# Nanobody substitutions against a Burkholderiales ester cyclase

The surface this nanobody covers on its target, an ester cyclase from Burkholderiales, consists mostly of β-strands, bordered by loops and a stretch of helix. All structures and binding outcomes here are computed, not measured.

Target sequence: MWHTFEQVLRPALSGLRVELHEQLCDGDKVTTRKTIHGVHTGTLAGIAATGRKVAIDAIDIVRVRDGRYVEHWGLNTLQATLAGLRT

Starting nanobody: QVQLQESGGGLVQAGGSLRLSCAASRSISRFDMMNWYRQPPGMQRELVATILILGGTKYADSVKGRFTISRDRARNTVYLQMNSLKPEDTGVYYCNALDYDFLRMEVESYWGQGTQVTVSS

The two are predicted to dock like this:
């Protein structure tokens, strides 16, 4: 999953940046809500560049132990973003 | 590569206070979180306090109400204010930073060398 974002997004989106919205902490878990922004300037999942701005929302939950992320769960809106680019 | 340097440790009588500092060689504004850990003599290292990138804080139950984590982004420094110190707070205190690389979806973990805190009765 993690290397998939680098392999898929970096060649297709220019101006990549992350906007952090909120964080919640309970025990050794941290939840972060964020949006990944970019401009669709290269081929993304087979979709030729559209020049459109994209915003991919994500919620990530990580477990932290001894200064490391030891578990990660996440959901994001990449698939909905791709569907929007095809129209 | 990030270097972290702790300072402010020392010998203090029970009931006293110390402020630890952790200076970073790079901007701390990107770190997903910064932590203070401590290692008591003969024991495993344990989390003491966390400050998250958006400002949320968390404390171990044993230090809640006595210790405060804070940061100064302009000085690239995180602090641990330790009040009402007890002999059981004795240990080596380590600064830790988690730097999140959004594009690679990877976190890098950095540690300082530690600073000794000794609380005598």
């Amino acid at each position: 999953m993690w290397h998939t974002f680098e392999q898929v997004l970096r060649p297709a989106l220019s101006g990549l940046r992350v906007e952090l919205h909120e964080q919640l902490c309970d025990g050794d878990k941290v939840t972060t809500r964020k949006t990944i922004h970019g401009v669709h300037t290269g081929t993304l999942a087979g979709i030729a560049a559209t020049g459109r701005k994209v915003a991919i929302d994500a919620i990530d939950i990580v477990r932290v132990r001894d200064g490391r992320y030891v578990e990660h769960w996440g959901l994001n809106t990449l698939q909905a973003t791709l569907a929007g680019l095809r129209t | 590569q990030v270097q972290l340097q702790e300072s402010g440790g020392g010998l203090v009588q029970a009931g006293g206070s110390l402020r630890l500092s952790c200076a970073a060689s790079r901007s701390i504004s990107r770190f997903d979180m910064m932590n203070w850990y401590r290692q008591p003599p003969g024991m495993q290292r344990e989390l003491v306090a966390t400050i998250l990138i958006l400002g949320g804080t968390k404390y171990a139950d044993s230090v809640k109400g006595r210790f405060t984590i804070s940061r100064d982004r302009a000085r690239n420094t995180v602090y641990l204010q330790m009040n009402s110190l007890k002999p059981e707070d004795t240990g080596v205190y380590y600064c830790n930073a988690l730097d999140y690389d959004f594009l690679r979806m990877e976190v890098e973990s950095y540690w300082g060398q530690g600073t000794q805190v000794t609380v005598s009765s």

Numbering runs sequentially along each chain, without an antibody scheme. Each candidate is built on the incumbent, the best design so far, and compared with it.

## M33F and L98V

Together, M33F and L98V are predicted to render the binder far less sticky toward the target. In the incumbent, M33 of CDR1 and L98 of CDR3 share target V64 and Y69. The candidate has no reliable pose. Enlarging one side chain while shortening the other may spoil their joint fit.

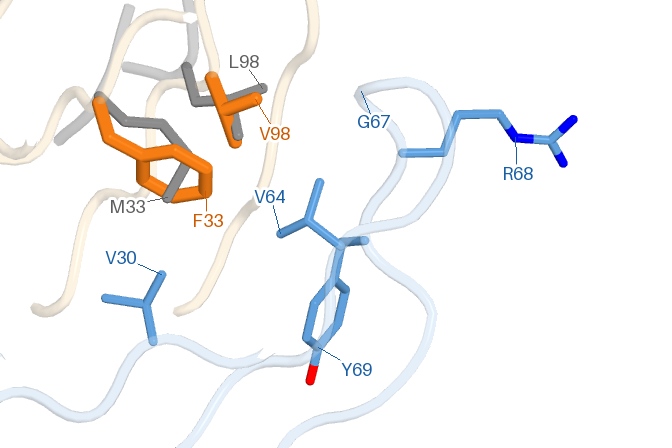
M33F and L98V near target V30, V64, G67 and Y69, with old side chains gray, new ones orange and target residues blue. In every panel, a dashed line is a polar contact in that particular model; the text counts only contacts that most of the models share.

## D32S and L52E

The D32S/L52E variant is expected to be much less able to bind. Binder D32 hydrogen-bonds to target Y69, while L52 in CDR2 rests on target Q23 and V30. The candidate cannot be placed confidently. Burying a carboxylate against valine is a plausible cost, though the serine may contribute.

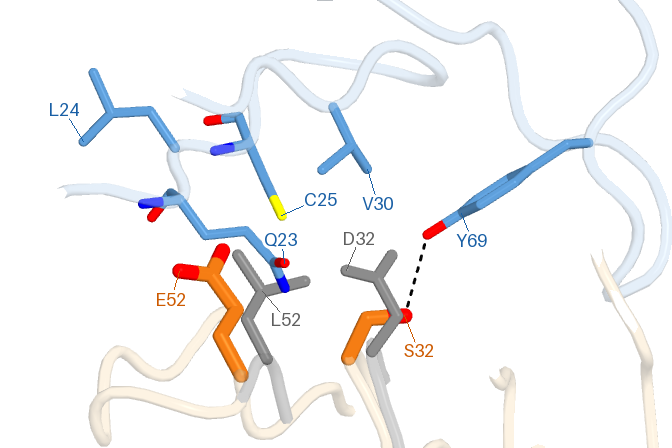
D32S and L52E near target Q23, C25, V30 and Y69.

## K58H and N96D

Relative to the incumbent, K58H with N96D is predicted to bind far worse. K58 of CDR2 lies along target C25 and hydrogen-bonds to the G27 backbone; N96 of CDR3 grazes target G67. No dependable pose emerges. Histidine may lack lysine's reach, or aspartate may sit poorly beside the backbone.

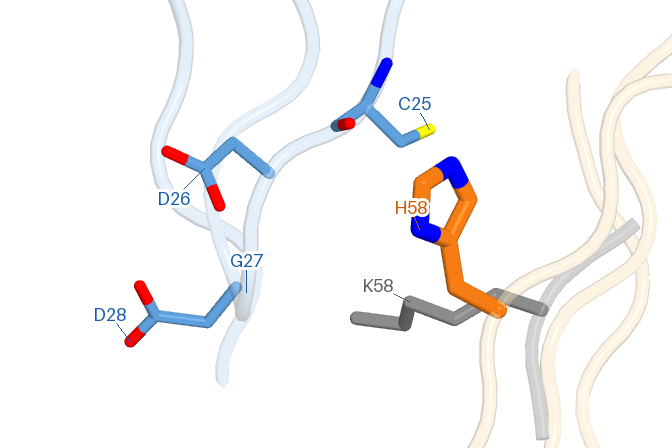
K58H near target C25, D26, G27 and D28.

## D32L

The binder with D32L is predicted to roughly match the incumbent. Leucine gives up the hydrogen bond to target Y69 and only brushes target Q23, V30, T32 and V62. That bond therefore seems dispensable, perhaps offset by new contacts from CDR3. The starting design stays.

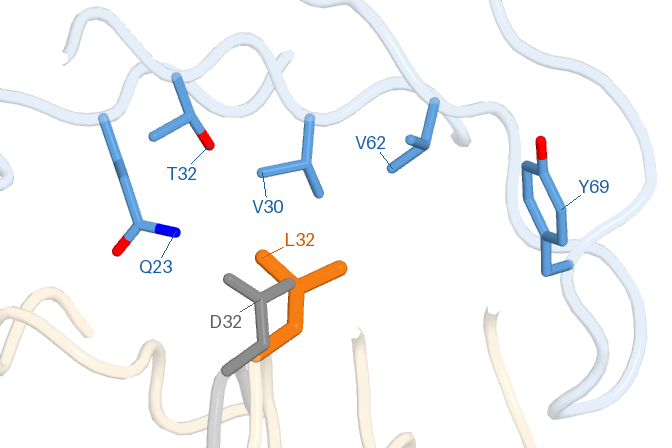
D32L near target Q23, V30, T32, V62 and Y69.

## L54T and R104K

L54T with R104K makes the modelled binder far less sticky. L54 of CDR2 covers target L20, E22 and Q23, and its backbone hydrogen-bonds to Q23. R104 of CDR3 leans on target E6. The candidate's pose is unresolved. Since lysine preserves the charge, the smaller, polar threonine is the likelier culprit.

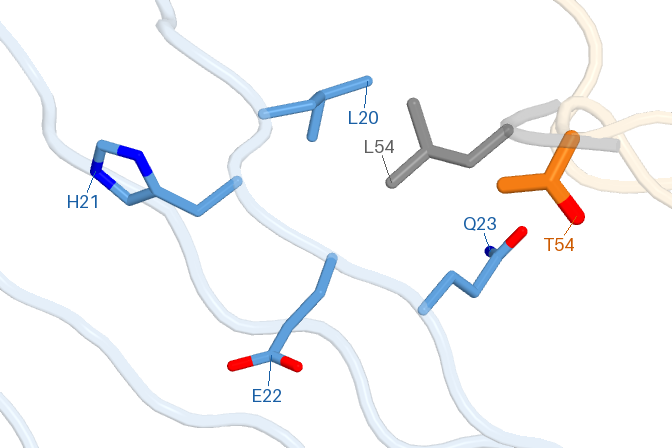
L54T near target L20, H21, E22 and Q23.

## L98I and R104S

The L98I/R104S variant is expected to be better able to bind. I98 keeps target G67 and Y69 but releases V64, and S104 still touches target E6. Binder F102 shifts from target I36 to L20 and T32. CDR3 may be settling more comfortably, though neither substitution can be credited alone. Both enter the new incumbent.

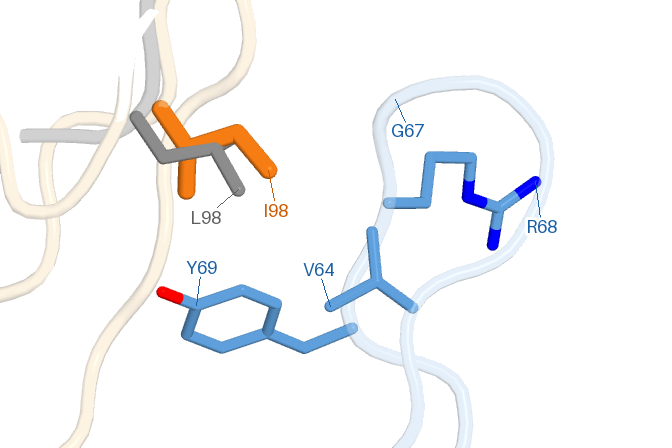
L98I near target V64, G67, R68 and Y69.

## L52V and Y100H

Against this incumbent, L52V with Y100H is predicted to bind far worse. V52 retains target Q23 and V30 and adds C25, while H100 in CDR3 still meets target Y69. Binder K58 and F102 lose some packing, but D101 gains a salt bridge to target R10. These contacts do not explain so large a drop.

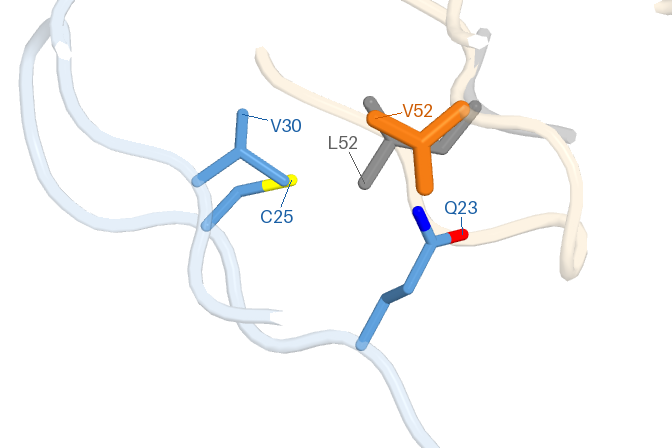
L52V near target Q23, C25 and V30.

## D32L alongside I98 and S104

The binder with D32L is again computed to be about level with the incumbent. Leucine trades hydrogen bonds to target Q23 and Y69 for packing on V62, and binder M33, I98 and Y100 come away from Y69. Polar and nonpolar contacts seem to balance here, and D32 stays.

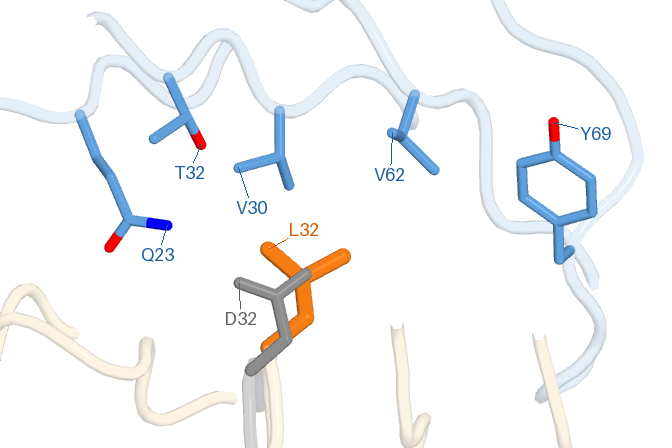
D32L near target Q23, V30, T32, V62 and Y69.

## L54S

L54S is predicted to leave the binder far less sticky. No trustworthy pose remains. Serine could in principle keep the backbone bond to target Q23, but cannot cover target L20 and E22 as leucine does. This lone substitution suggests that the leucine side chain is an anchor.

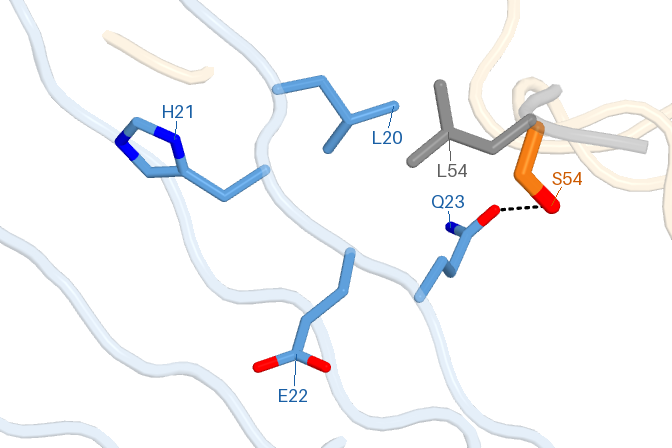
L54S near target L20, H21, E22 and Q23.

## I53N and I98L

The I53N/I98L variant is expected to bind about as well as the incumbent. N53 in CDR2 stays on target L20 and adds a backbone hydrogen bond to Q23. L98 adds target V64 and R68, but binder F102 loses its packing on target L20, T32 and K34. Gains and losses may cancel, and neither substitution is kept.

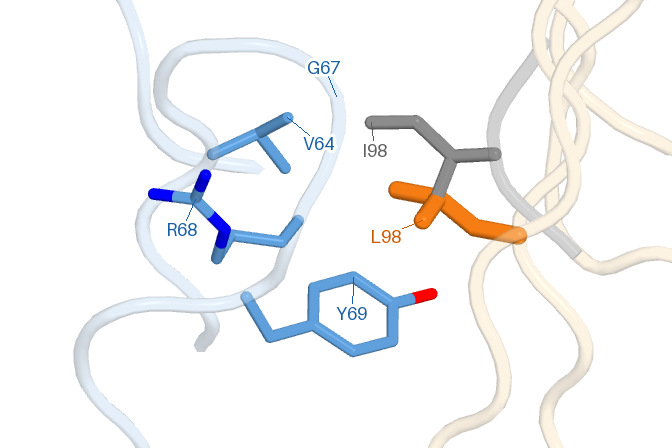
I98L near target V64, G67, R68 and Y69.

## S109G

Relative to the incumbent, S109G is predicted to bind about the same. Removing this CDR3 hydroxyl costs a hydrogen bond to the backbone of target G67. Binder N96 now bonds to that backbone, which may compensate. Serine is retained.

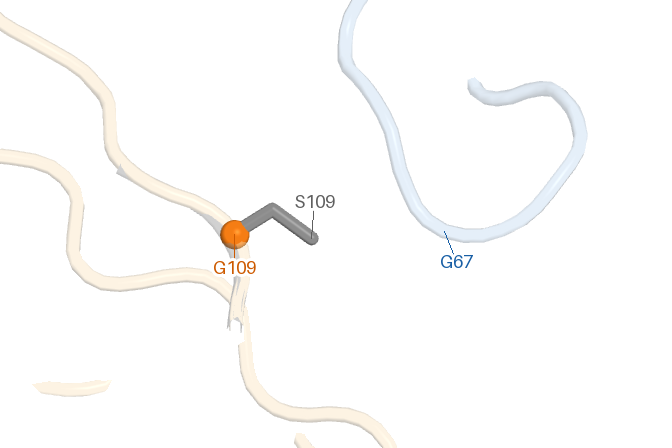
S109G near target G67.

## L54I and Y100M

The binder with L54I and Y100M is predicted to fall far short of the incumbent. I54 keeps leucine's packing partners and adds target H21, but the backbone bond to target Q23 passes to binder I53. M100 still touches target Y69. Branching nearer the backbone at 54 or losing the ring at 100 could matter; the contacts do not decide.

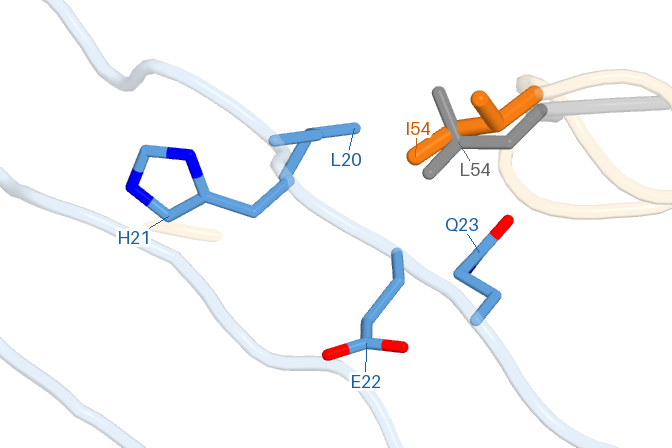
L54I near target L20, H21, E22 and Q23.

## D32F and M105Y

D32F with M105Y renders the modelled binder stickier. F32 exchanges aspartate's hydrogen bonds for packing on target V30 and V62. In CDR3, where M105 touches only target H72, Y105 also reaches W2 and F5 and hydrogen-bonds to K34. Both rings plausibly bury more nonpolar surface, though their shares are unknown. The pair is carried forward.

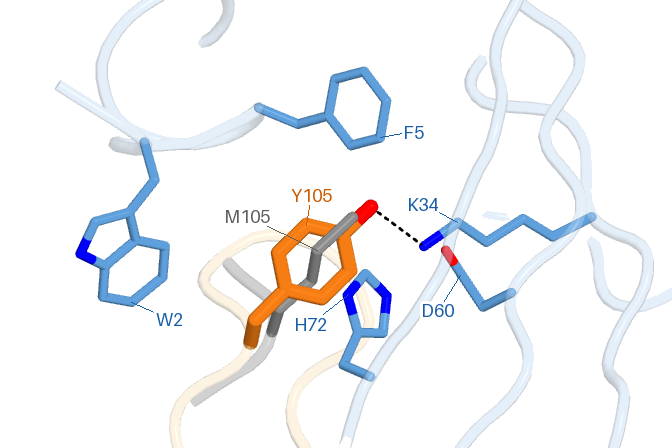
M105Y near target W2, F5, K34, D60 and H72.

## M33Q and N96T

The M33Q/N96T variant is expected to be much less able to bind. Q33 loses methionine's contact with target V64 and only skims V30, while T96 makes no stable contact. The binder's framework residues R45 and W111 also let go of target D66. A polar amide may suit these valines poorly, with effects spreading to the adjacent loop.

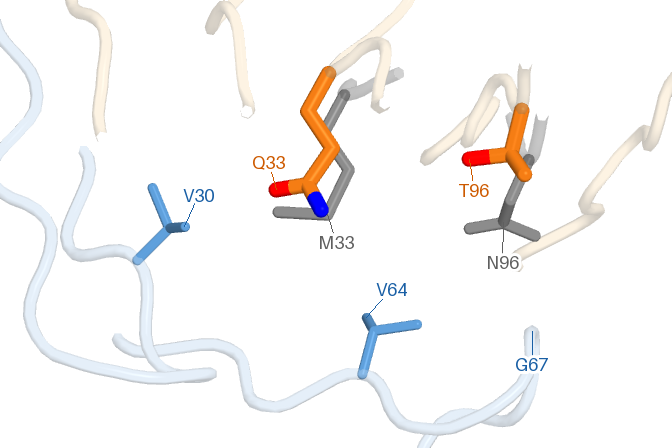
M33Q and N96T near target V30, V64 and G67.

## L52F and K58G

Compared with the incumbent, L52F with K58G is predicted to bind far worse. F52 keeps target V30 but swaps Q23 for C25. Glycine abandons both lysine's packing on C25 and its hydrogen bond to target G27. That loss is a likely cause, although the bulkier ring could share the blame.

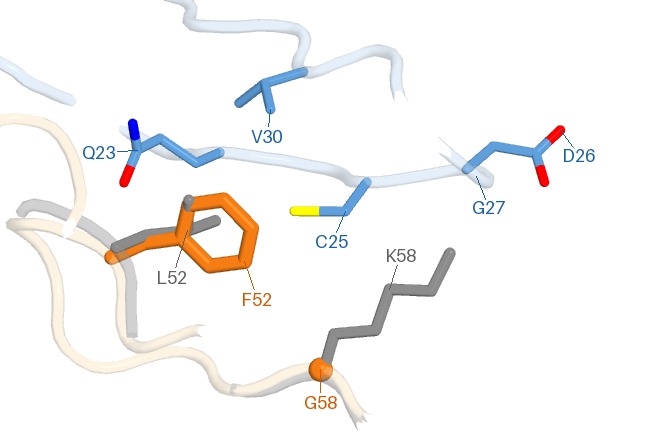
L52F and K58G near target Q23, C25, G27 and V30.

## Y100F and S104N

The binder with Y100F and S104N is computed to roughly equal the incumbent. F100 holds target Y69 while releasing V62, and N104 touches target F5 instead of E6. The tyrosine hydroxyl appears inessential in this setting, but neither substitution is adopted.

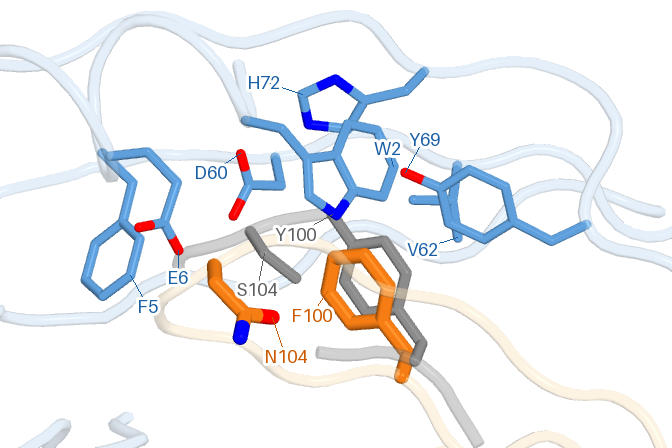
Y100F and S104N near target F5, E6, V62 and Y69.

## I98Y

I98Y is predicted to make the binder far less sticky. Tyrosine adds packing on target V64 and R68 and a hydrogen bond to the G67 backbone. However, binder R45 loses its salt bridge to target D66, W111 leaves target G67, and Y100 leaves target Y69. The ring seems to win its own contacts by displacing its neighbors.

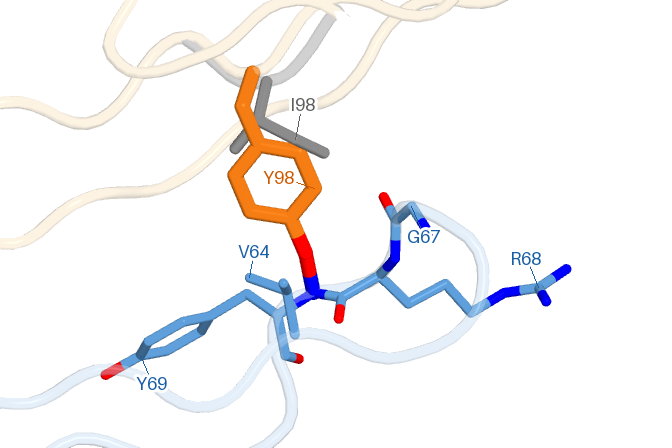
I98Y near target V64, G67, R68 and Y69.

## F32L and S104R

The F32L/S104R variant is expected to be less able to bind. Leucine only grazes target V30 and V62, where phenylalanine packs. R104 forms a salt bridge with target E6, while binder K58 slips off target C25. The new charge pair apparently cannot make up for the lost packing, although arginine may carry its own cost.

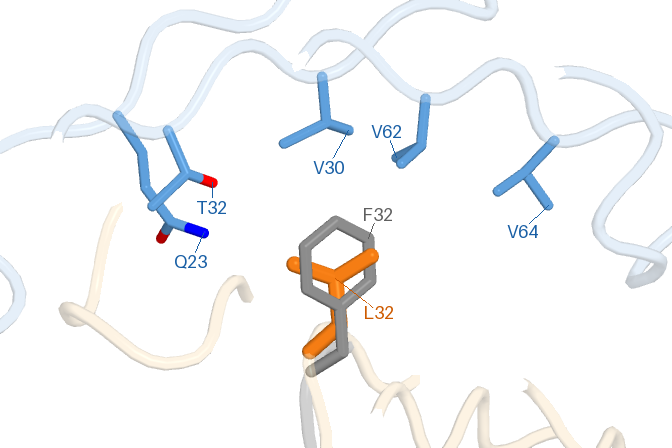
F32L near target Q23, V30, T32, V62 and V64.

## V107G

Relative to the incumbent, V107G is predicted to bind better. This CDR3 position largely gives up its contact with target Y69, while binder N96 bonds to target G67 and I98 reaches target R68. Glycine may let the loop settle closer, but similar contacts appear in neutral candidates, so the explanation is tentative. The substitution is kept.

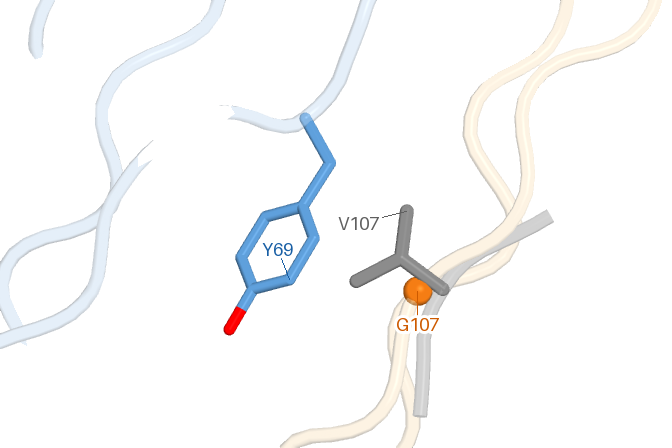
V107G near target Y69.

## The resulting design

The best design carries D32F, L98I, R104S, M105Y and V107G. It is predicted to bind far better than the starting nanobody, with a confidently modelled interface.

Final nanobody: QVQLQESGGGLVQAGGSLRLSCAASRSISRFFMMNWYRQPPGMQRELVATILILGGTKYADSVKGRFTISRDRARNTVYLQMNSLKPEDTGVYYCNAIDYDFLSYEGESYWGQGTQVTVSS

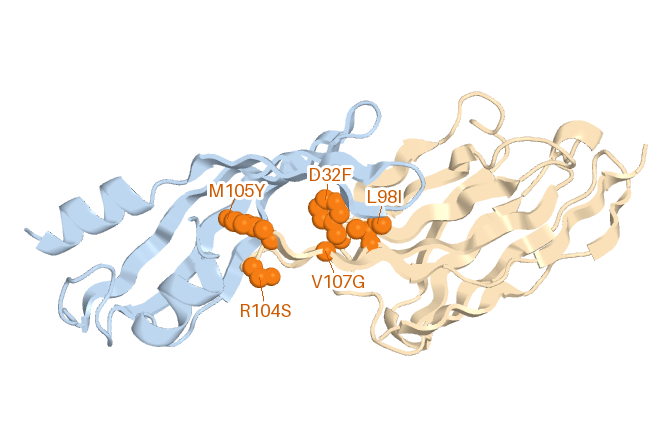
The final complex, with the target pale blue, the binder pale orange and side chains that differ from the start as orange spheres.

## What this target wants from a binder

On the strands, the predictions favor well-fitted nonpolar side chains. Binder L54, covering target L20, E22 and Q23, has the clearest support. L52 and F32 meet target V30, M33 meets V64, and K58 reaches across target C25 to the G27 backbone. Every candidate altering 33, 52, 54 or 58 fares far worse in the model, though most carry a second substitution.

Around the target's D66–G67 loop, the predictions favor a medium aliphatic residue at binder 98, leaving room for the framework's Y37 and W111. Backbone hydrogen bonds to G67 come from binder Y37, N96 and S109, though the last seems dispensable.

Elsewhere in CDR3, the preferred design has aromatic rings at 100, against target V62 and Y69, and at 105, against target F5 and H72. Binder F102 and L103 extend the nonpolar coverage, with serine at 104 and glycine at 107.

The predictions argue against a small polar residue at 54, a bulky ring at 98 and, less certainly, polar or charged groups at 33 and 52. They also caution against valuing an added hydrogen bond or salt bridge before checking what the neighboring residues lose.